Side chains at the interface of a minibinder and a CHC2 zinc finger protein

The target, a CHC2-type zinc finger domain-containing protein from Alphaproteobacteria, possibly shown as a single domain: MTNPAETLKRSLSPERYYTKTLKGCFGKPTRQGWHMWEGLCPFHADTRPGSFVVNKATGAFKCFSCGEQGGDIITFHMKANHVGFLGALKELKGGL

The starting binder, a helical protein of 63 residues: MSEEEFEEYVELLKRYEPGEAFRRFAERVLEREGEEALDRILEDDDAFEAFQEAKERVRRERS

A model of the two together, with the target as the first chain:
Amino acid sequence: MTNPAETLKRSLSPERYYTKTLKGCFGKPTRQGWHMWEGLCPFHADTRPGSFVVNKATGAFKCFSCGEQGGDIITFHMKANHVGFLGALKELKGGL
Amino acid sequence: MSEEEFEEYVELLKRYEPGEAFRRFAERVLEREGEEALDRILEDDDAFEAFQEAKERVRRERS
């Protein structure tokens, strides 16, 4: 019972986080839980959907255009908001 | 990702920004091979890395 990030990840829903955080919606799922995001990549000056995918179960993400990627919503939050790990944990606990 | 698909994406990158190149590539895969083939590409971390490698190759060839 000593890993705050693991505890937080178990209490958070990637589906709810991305729905609340990004404009757009999940597209059709693949067999491994990846969804094309029906919206723009937040990491570069994106103009049309079709390059950004998210995993609804794990919170992983990747952009085929700019190359940004991460394995969970904590990493997403760090990169998208330019905050460190502890800052991301505090913001995610606080509801953003 | 096949060598033929890699080279196809490289050719698109010579003409389009990476996002547009990927969208056009994905559309071709969908038309030619169907939705399951595109899904495999979206799921495949090795394919993702190959797309990033292709972008770097085009950058190198321009210099």
């Amino acid at each position: 019972m000593t890993n705050p990030a693991e505890t937080l990840k178990r209490s958070l829903s990637p589906e709810r986080y991305y729905t609340k955080t990004l404009k757009g919606c999940f597209g059709k799922p693949t067999r491994q839980g990846w969804h094309m995001w029906e919206g723009l990549c937040p990491f570069h000056a994106d103009t049309r959907p079709g390059s950004f995918v998210v995993n609804k179960a794990t919170g992983a993400f990747k952009c085929f255009s700019c190359g940004e990627q991460g394995g969970d919503i904590i990493t997403f939050h760090m990169k998208a908001n330019h905050v460190g790990f502890l800052g991301a944990l505090k913001e995610l606990k606080g509801g953003l | 990702m096949s060598e033929e698909e890699f080279e196809e994406y490289v050719e698109l990158l010579k003409r389009y920004e990476p996002g547009e190149a990927f969208r056009r590539f994905a559309e071709r895969v969908l038309e030619r091979e169907g939705e399951e083939a595109l899904d495999r590409i979206l799921e495949d971390d090795d394919a993702f890395e190959a797309f990033q490698e292709a972008k770097e190759r085009v950058r190198r060839e321009r210099s």

The site combines target strand residues, including W34, M36, K62, C63, G67 and Q69, with loops at K28 to Q32, D46 to S51 and F64 to C66. Binder helix 2 lies by target R48, S51 and S65, helix 3 runs past target K28 to M36, and helix 4 faces target K62 to Q69. All structures and binding changes here come from computation, and none has been observed in an experiment.

Each variant is made from the best design so far and compared with it. Replacements are always in the binder.

What happens with E to K at position 20 and F to Q at position 22, both in helix 2? The variant is predicted to bind far worse. Binder E20 forms a salt bridge with target R48, and binder F22 rests against target S51 and F64. The variant cannot be placed reliably, so its contacts are unknown. Charge repulsion and the loss of an aromatic surface are both plausible causes.

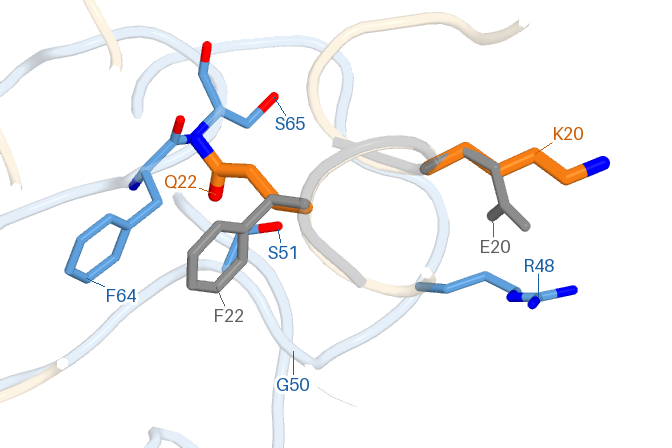
Q22 and K20 overlaid on the earlier pose near target R48, S51 and F64, with old side chains gray, new ones orange and target residues blue. Dashes in these pictures mark polar contacts in a single prediction; the discussion ignores those that don't recur across predictions.

How does the binder fare with R to Q at position 23 and E to T at position 43? It scores far below the best design so far. Binder Q23 stays against target R48 and G50 and hydrogen bonds to that loop. In helix 3, the original E43 hydrogen bonds to target T30 and the backbone of R31 and Q32, while T43 merely touches target R31 and W34. Those lost bonds are the likelier cost.

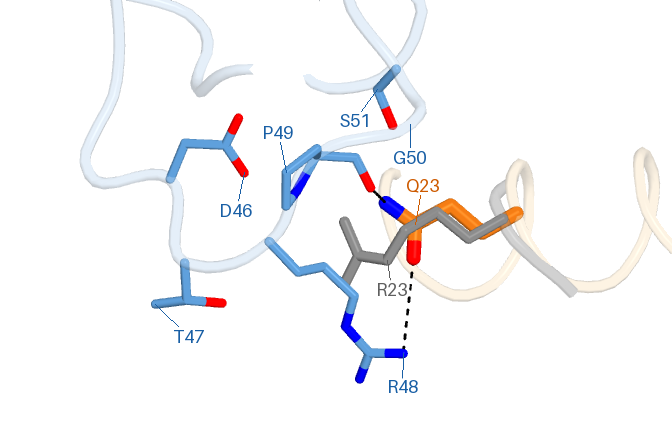
R to Q at position 23, beside target R48, P49 and G50.

What about R to E at position 23 with L to N at position 42? Predicted binding is greatly reduced. Binder E23 turns a like-charge pairing with target R48 into a salt bridge. However, N42 gives up the leucine's contacts with target M36 and F64, touching W34 instead, and binder E43 loses target T30. A polar amide probably suits this greasy patch poorly, whatever the new salt bridge offers.

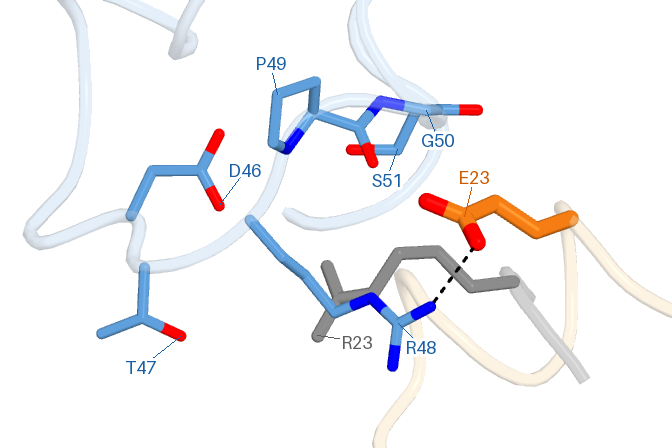
R to E at position 23, beside target R48 and G50.

What follows from E to Q at position 20 and R to L at position 23? Predicted binding is essentially unchanged. Both new side chains lie against target R48, and L23 retains the contact with target G50. A salt bridge and a hydrogen bond disappear, but so does the pairing of like charges. Either these effects cancel or the polar contacts matter little.

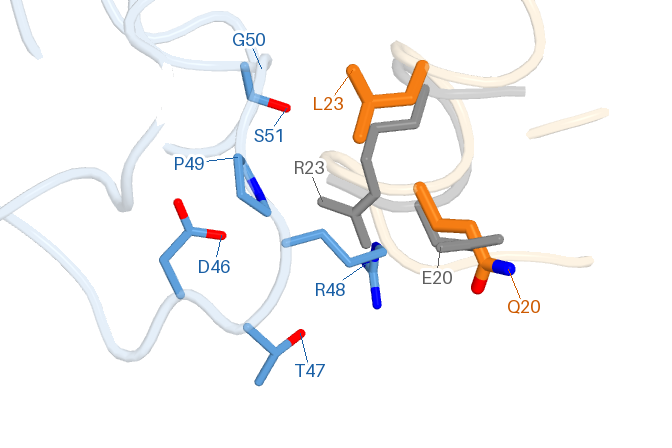
L23 and Q20 beside target R48 and G50.

In helix 4, what is the effect of D to E at position 45 and F to W at position 48? The pair is predicted to weaken binding. The salt bridge from binder D45 to target K62 vanishes. Binder F48 fits against target K62, C63, F64, G67 and Q69, and the larger W48 keeps all but C63. Binder P18 and G19 also lose target S65, suggesting that the longer side chains shift the binder.

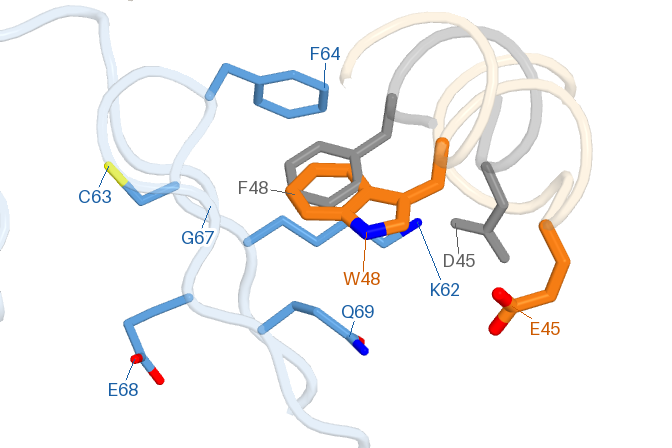
W48 and E45 beside target K62, F64, G67 and Q69.

How do E to D at position 43 and K to R at position 55 compare? The variant scores about level with the best design so far. Binder D43 keeps the hydrogen bond to target T30, though not those to the neighboring backbone. Binder R55 bonds to the backbone of target S65, as the lysine does, and adds C66, while binder D39 gains a salt bridge with target K28. A shorter acid seems tolerable, perhaps helped by these gains.

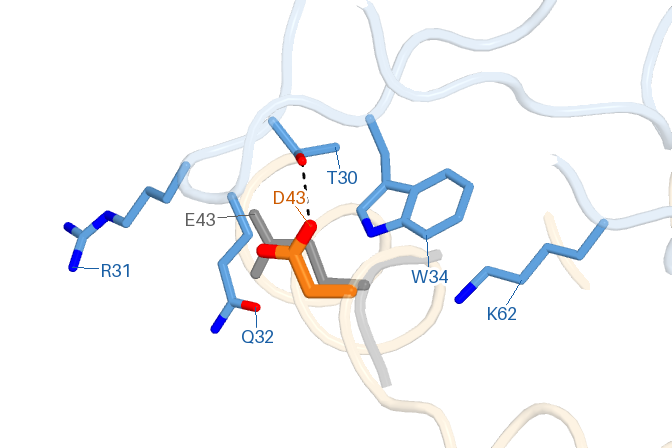
E to D at position 43, beside target T30, R31 and Q32.

What comes of G to P at position 19 and E to R at position 43? The result is far inferior by the score. Binder G19 makes a backbone hydrogen bond to target S65, whereas proline, which lacks an amide hydrogen, only touches it. Binder R43 reaches target W34 but loses the glutamate's bonds to target T30, R31 and Q32. Either loss could be responsible.

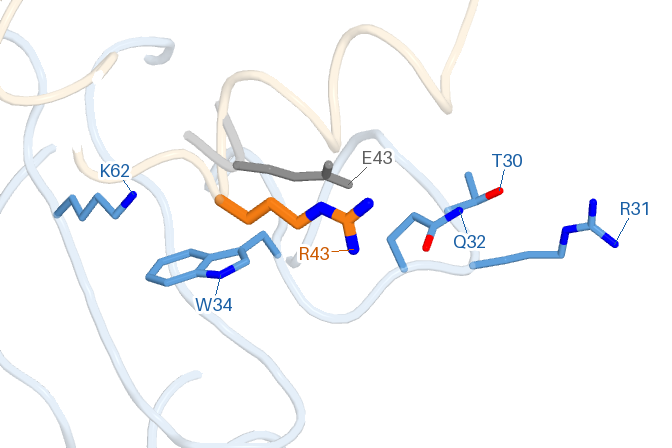
E to R at position 43, near target T30, Q32 and W34.

What about E to S at position 20 and E to D at position 35? This variant is predicted to bind much worse. The original glutamates pair with target R48 and K28, respectively, and no dependable pose emerges for the variant. Serine drops the charge and aspartate shortens the reach, and both favor helices less than glutamate. Since Q20 is tolerated in another variant, lost charge at 20 is an incomplete explanation.

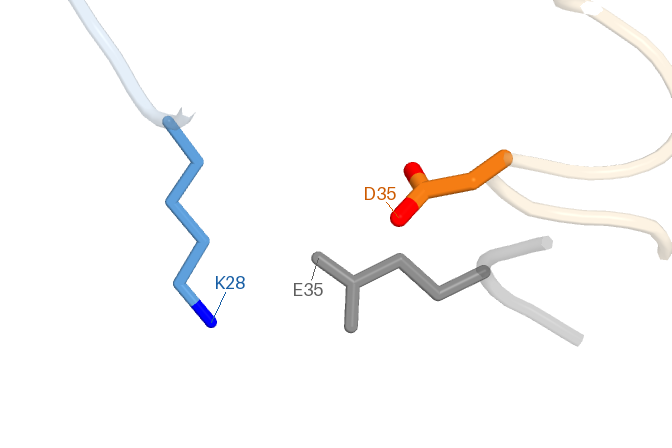
E to D at position 35, overlaid on the earlier pose near target K28.

Within helix 3, what do I to M at position 41 and E to R at position 43 do? They are predicted to weaken binding sharply. Binder residue 41 only grazes target F64 in either form. R43 again lacks the glutamate's hydrogen bonds and now puts a positive charge beside target R31. With both R43 variants faring so poorly, the charge reversal is the leading suspect.

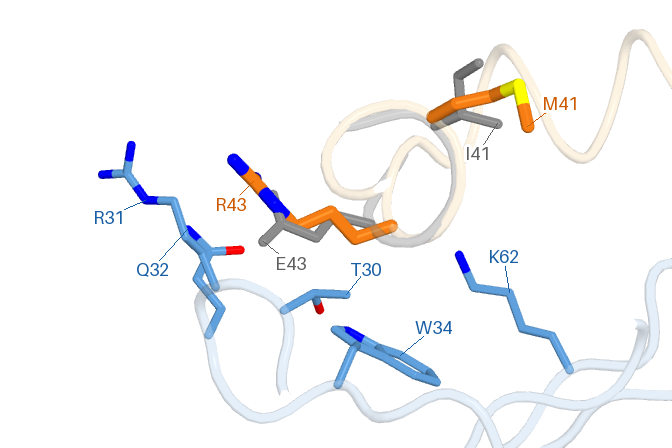
R43 and M41, with target R31, W34 and K62.

How does the design respond to E to Q at position 35 and F to D at position 51? Predicted binding falls steeply. Binder Q35 retains only a faint contact with target K28 in place of a salt bridge. D51 still meets target F64, but offers a charge where there was a ring, probably a poor match for that nonpolar surface. Binder L42 also loses target F64, and D45 loses target K62.

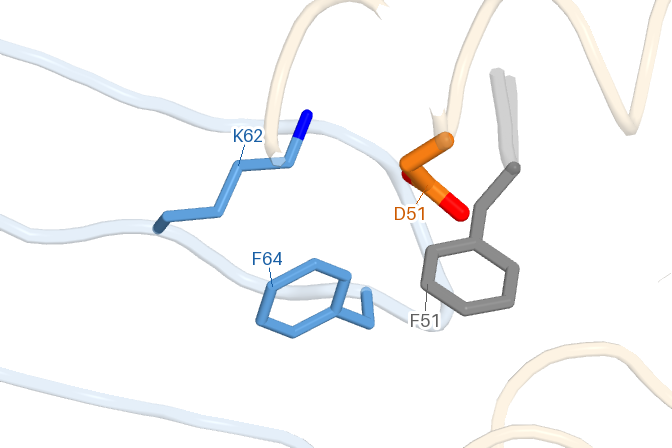
F to D at position 51, near target F64 and K62.

What results from P to L at position 18 and E to W at position 43? The variant scores far below the best design so far. Binder P18 sits against target S65 at the start of helix 2, and a bulky tryptophan cannot accept hydrogen bonds as E43 does. The modelled placement is too uncertain to show which change matters.

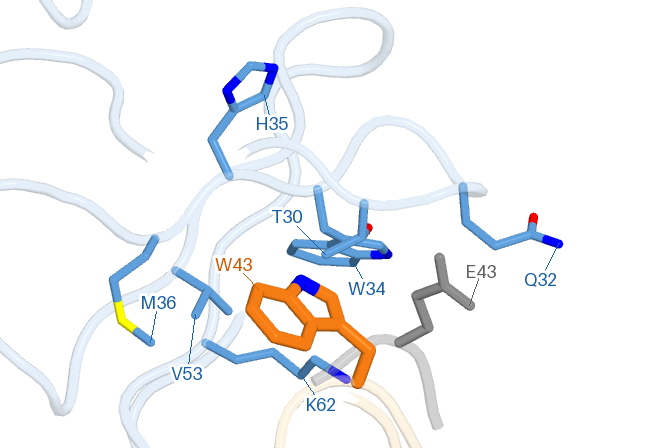
E to W at position 43, with target T30, Q32, W34 and M36.

And F to V at position 48 with K to R at position 55? Predicted binding is much reduced. The small binder V48 no longer reaches target C63 or Q69, and binder P18 and G19 lose target S65. R55 keeps its bond to the S65 backbone and appears earlier in a variant that scores level, so the missing ring is the more probable cause.

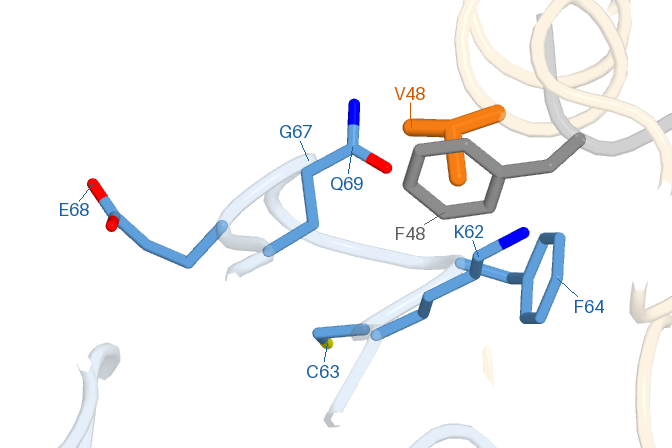
F to V at position 48, beside target K62, F64 and G67.

What happens with D to Y at position 44 and K to E at position 55? The binder is predicted to bind far worse, and its position on the target is unresolved. Binder D44, in the loop before helix 4, only brushes target K62. Glutamate cannot donate the hydrogen bond that binder K55 gives to the target S65 backbone, though tyrosine might also disturb the binder's loop.

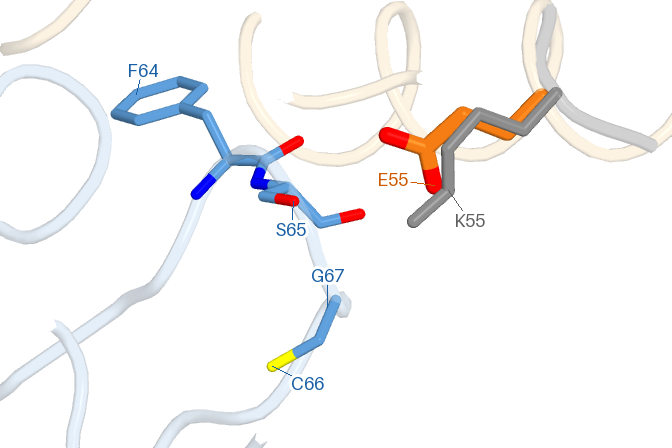
K to E at position 55, overlaid on the earlier pose near target S65 and C66.

How do G to K at position 19 and F to I at position 48 fare? The variant is inferior by the score. Binder K19 gains a salt bridge with target D46 and hydrogen bonds to target S51 and the R48 backbone, but binder E20 and R23 lose their bonds to R48. Binder I48 touches only target K62 and F64. The lysine's new contacts apparently fail to offset these losses.

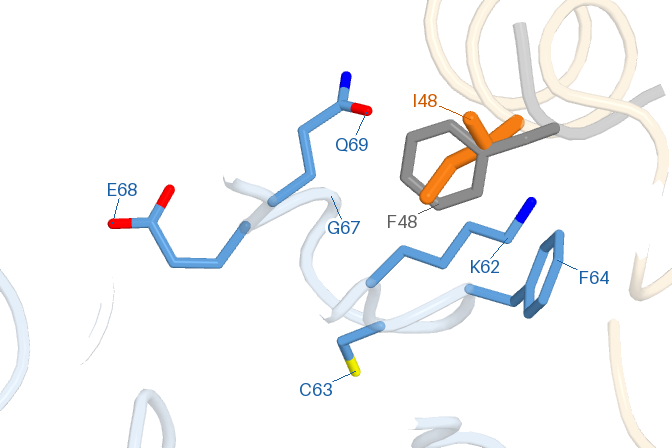
F to I at position 48, beside target K62 and F64.

In helix 4, what about D to E at position 46 and Q to N at position 52? Predicted binding is improved, and this becomes the best design so far. Binder residue 46 has no lasting target contact in either form. Q52 skims target C63, F64, C66 and G67, while the shorter N52 skims only G67. Binder K55 gains a hydrogen bond to the target F64 backbone, so the helix may settle more closely, though neither replacement can be credited alone.

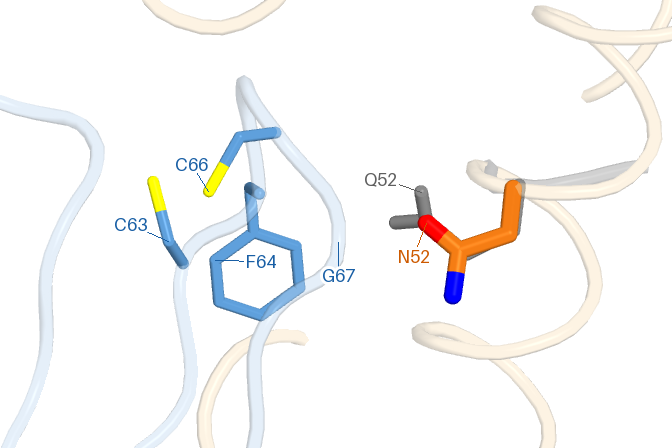
Q to N at position 52, near target F64, C66 and G67.

With E46 and N52 carried forward, what is the effect of E to D at position 20 and E to F at position 36? The pair is predicted to weaken binding. Binder D20 loses touch with target R48, and F36 leans on target R31 without the glutamate's salt bridge. As Q20 is tolerated earlier, reach may matter more than charge at 20, and the lost pairing with R31 may add to the cost.

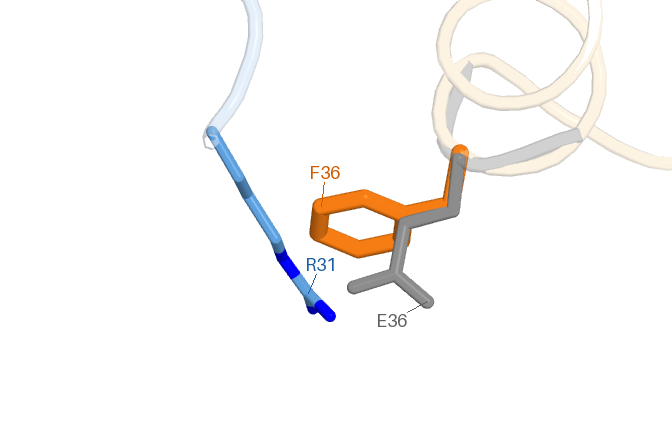
E to F at position 36, beside target R31.

What follows from E to R at position 27 and D to S at position 44? The variant scores above the best design so far and takes its place. Binder residue 27 stays clear of the target, and S44 brushes target K62 just as the aspartate does. Binder E43 gains a backbone hydrogen bond to K62, while R23 loses its bond to the target R48 backbone. A small adjustment of the binder's loop is possible, but the contacts do not clearly explain the gain.

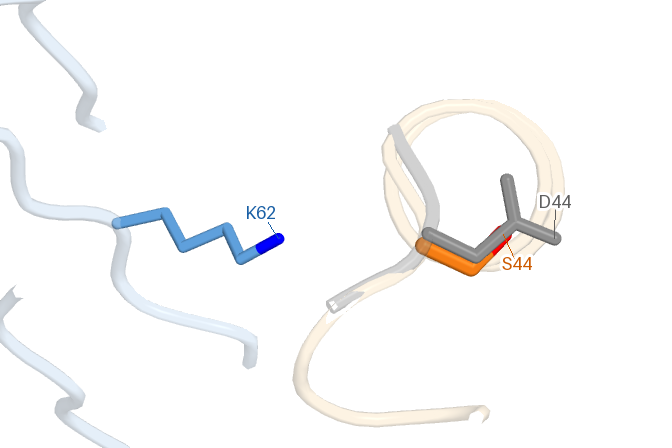
D to S at position 44, near target K62.

With R27 and S44 also retained, how do F to Y at position 22 and E to L at position 36 compare? The variant is predicted to bind worse. Binder Y22 keeps the contacts with target S51 and F64, but L36 loses target R31 altogether. Binder L42 also loses target M36, and E43 its backbone bond to target K62. Both nonpolar replacements at 36 accompany a decline, which suggests that the salt bridge is useful.

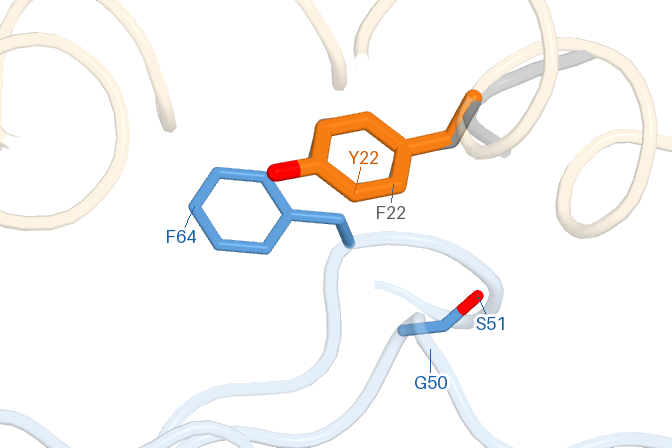
F to Y at position 22, beside target S51 and F64.

What comes of Y to V at position 9, in helix 1, and E to Y at position 43? Predicted binding is reduced. Binder V9 loses the tyrosine's slight contact with target F64, and binder L42 loses F64 too. Y43 lies along target R31, Q32 and W34 and keeps the backbone bond to K62, but lacks the acid's bonds to the T30 to Q32 loop. Surface contact seems a poor substitute for them.

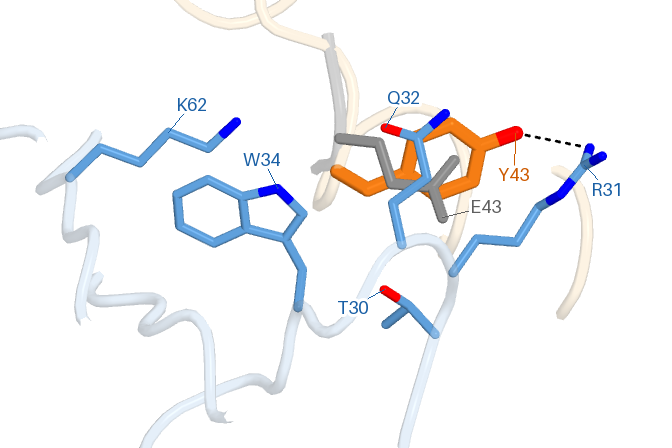
E to Y at position 43, beside target R31, Q32 and W34.

The best design overall combines E to R at position 27, D to S at position 44, D to E at position 46 and Q to N at position 52. It is predicted to bind far better than the start, with a confidently modelled interface.

Its sequence: MSEEEFEEYVELLKRYEPGEAFRRFARRVLEREGEEALDRILESDEAFEAFNEAKERVRRERS

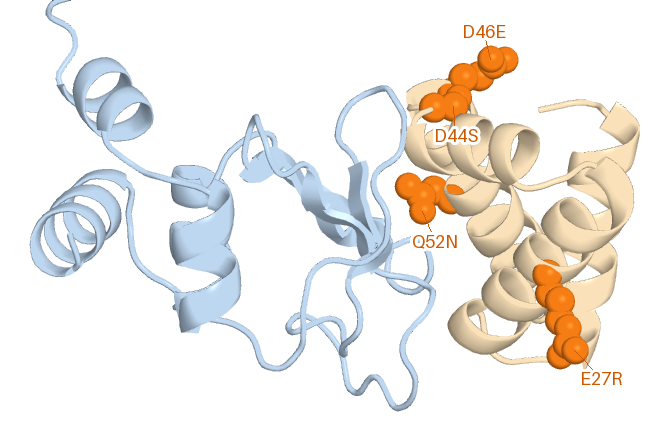
The final complex, with the target pale blue, the binder pale orange and the side chains that differ from the start as orange spheres.

The predictions favor a nonpolar cluster around target F64, made of binder F22, L42, F48 and F51, with L42 also covering target M36. Phenylalanine appears to fit position 48 best, since variants with larger or smaller side chains there all score lower. Around this core, they favor an acid at binder position 43 for the target T30 to Q32 loop, E36 opposite target R31, and D45 opposite target K62. Target S65 is met by binder P18 and G19 and by a positively charged hydrogen bond donor at 55.

Binder positions 20 and 23 tolerate the uncharged pair Q and L, and the starting salt bridges from E20 and E35 are not steady features of the final model. The predictions argue against polar residues in the cluster, basic or aromatic residues at 43, and nonpolar residues at 36. Because every replacement is tested with a partner, these preferences remain inferences. The predicted gains come from keeping the central side chains and changing positions at or beyond the rim, where new hydrogen bonds to the target backbone appear nearby.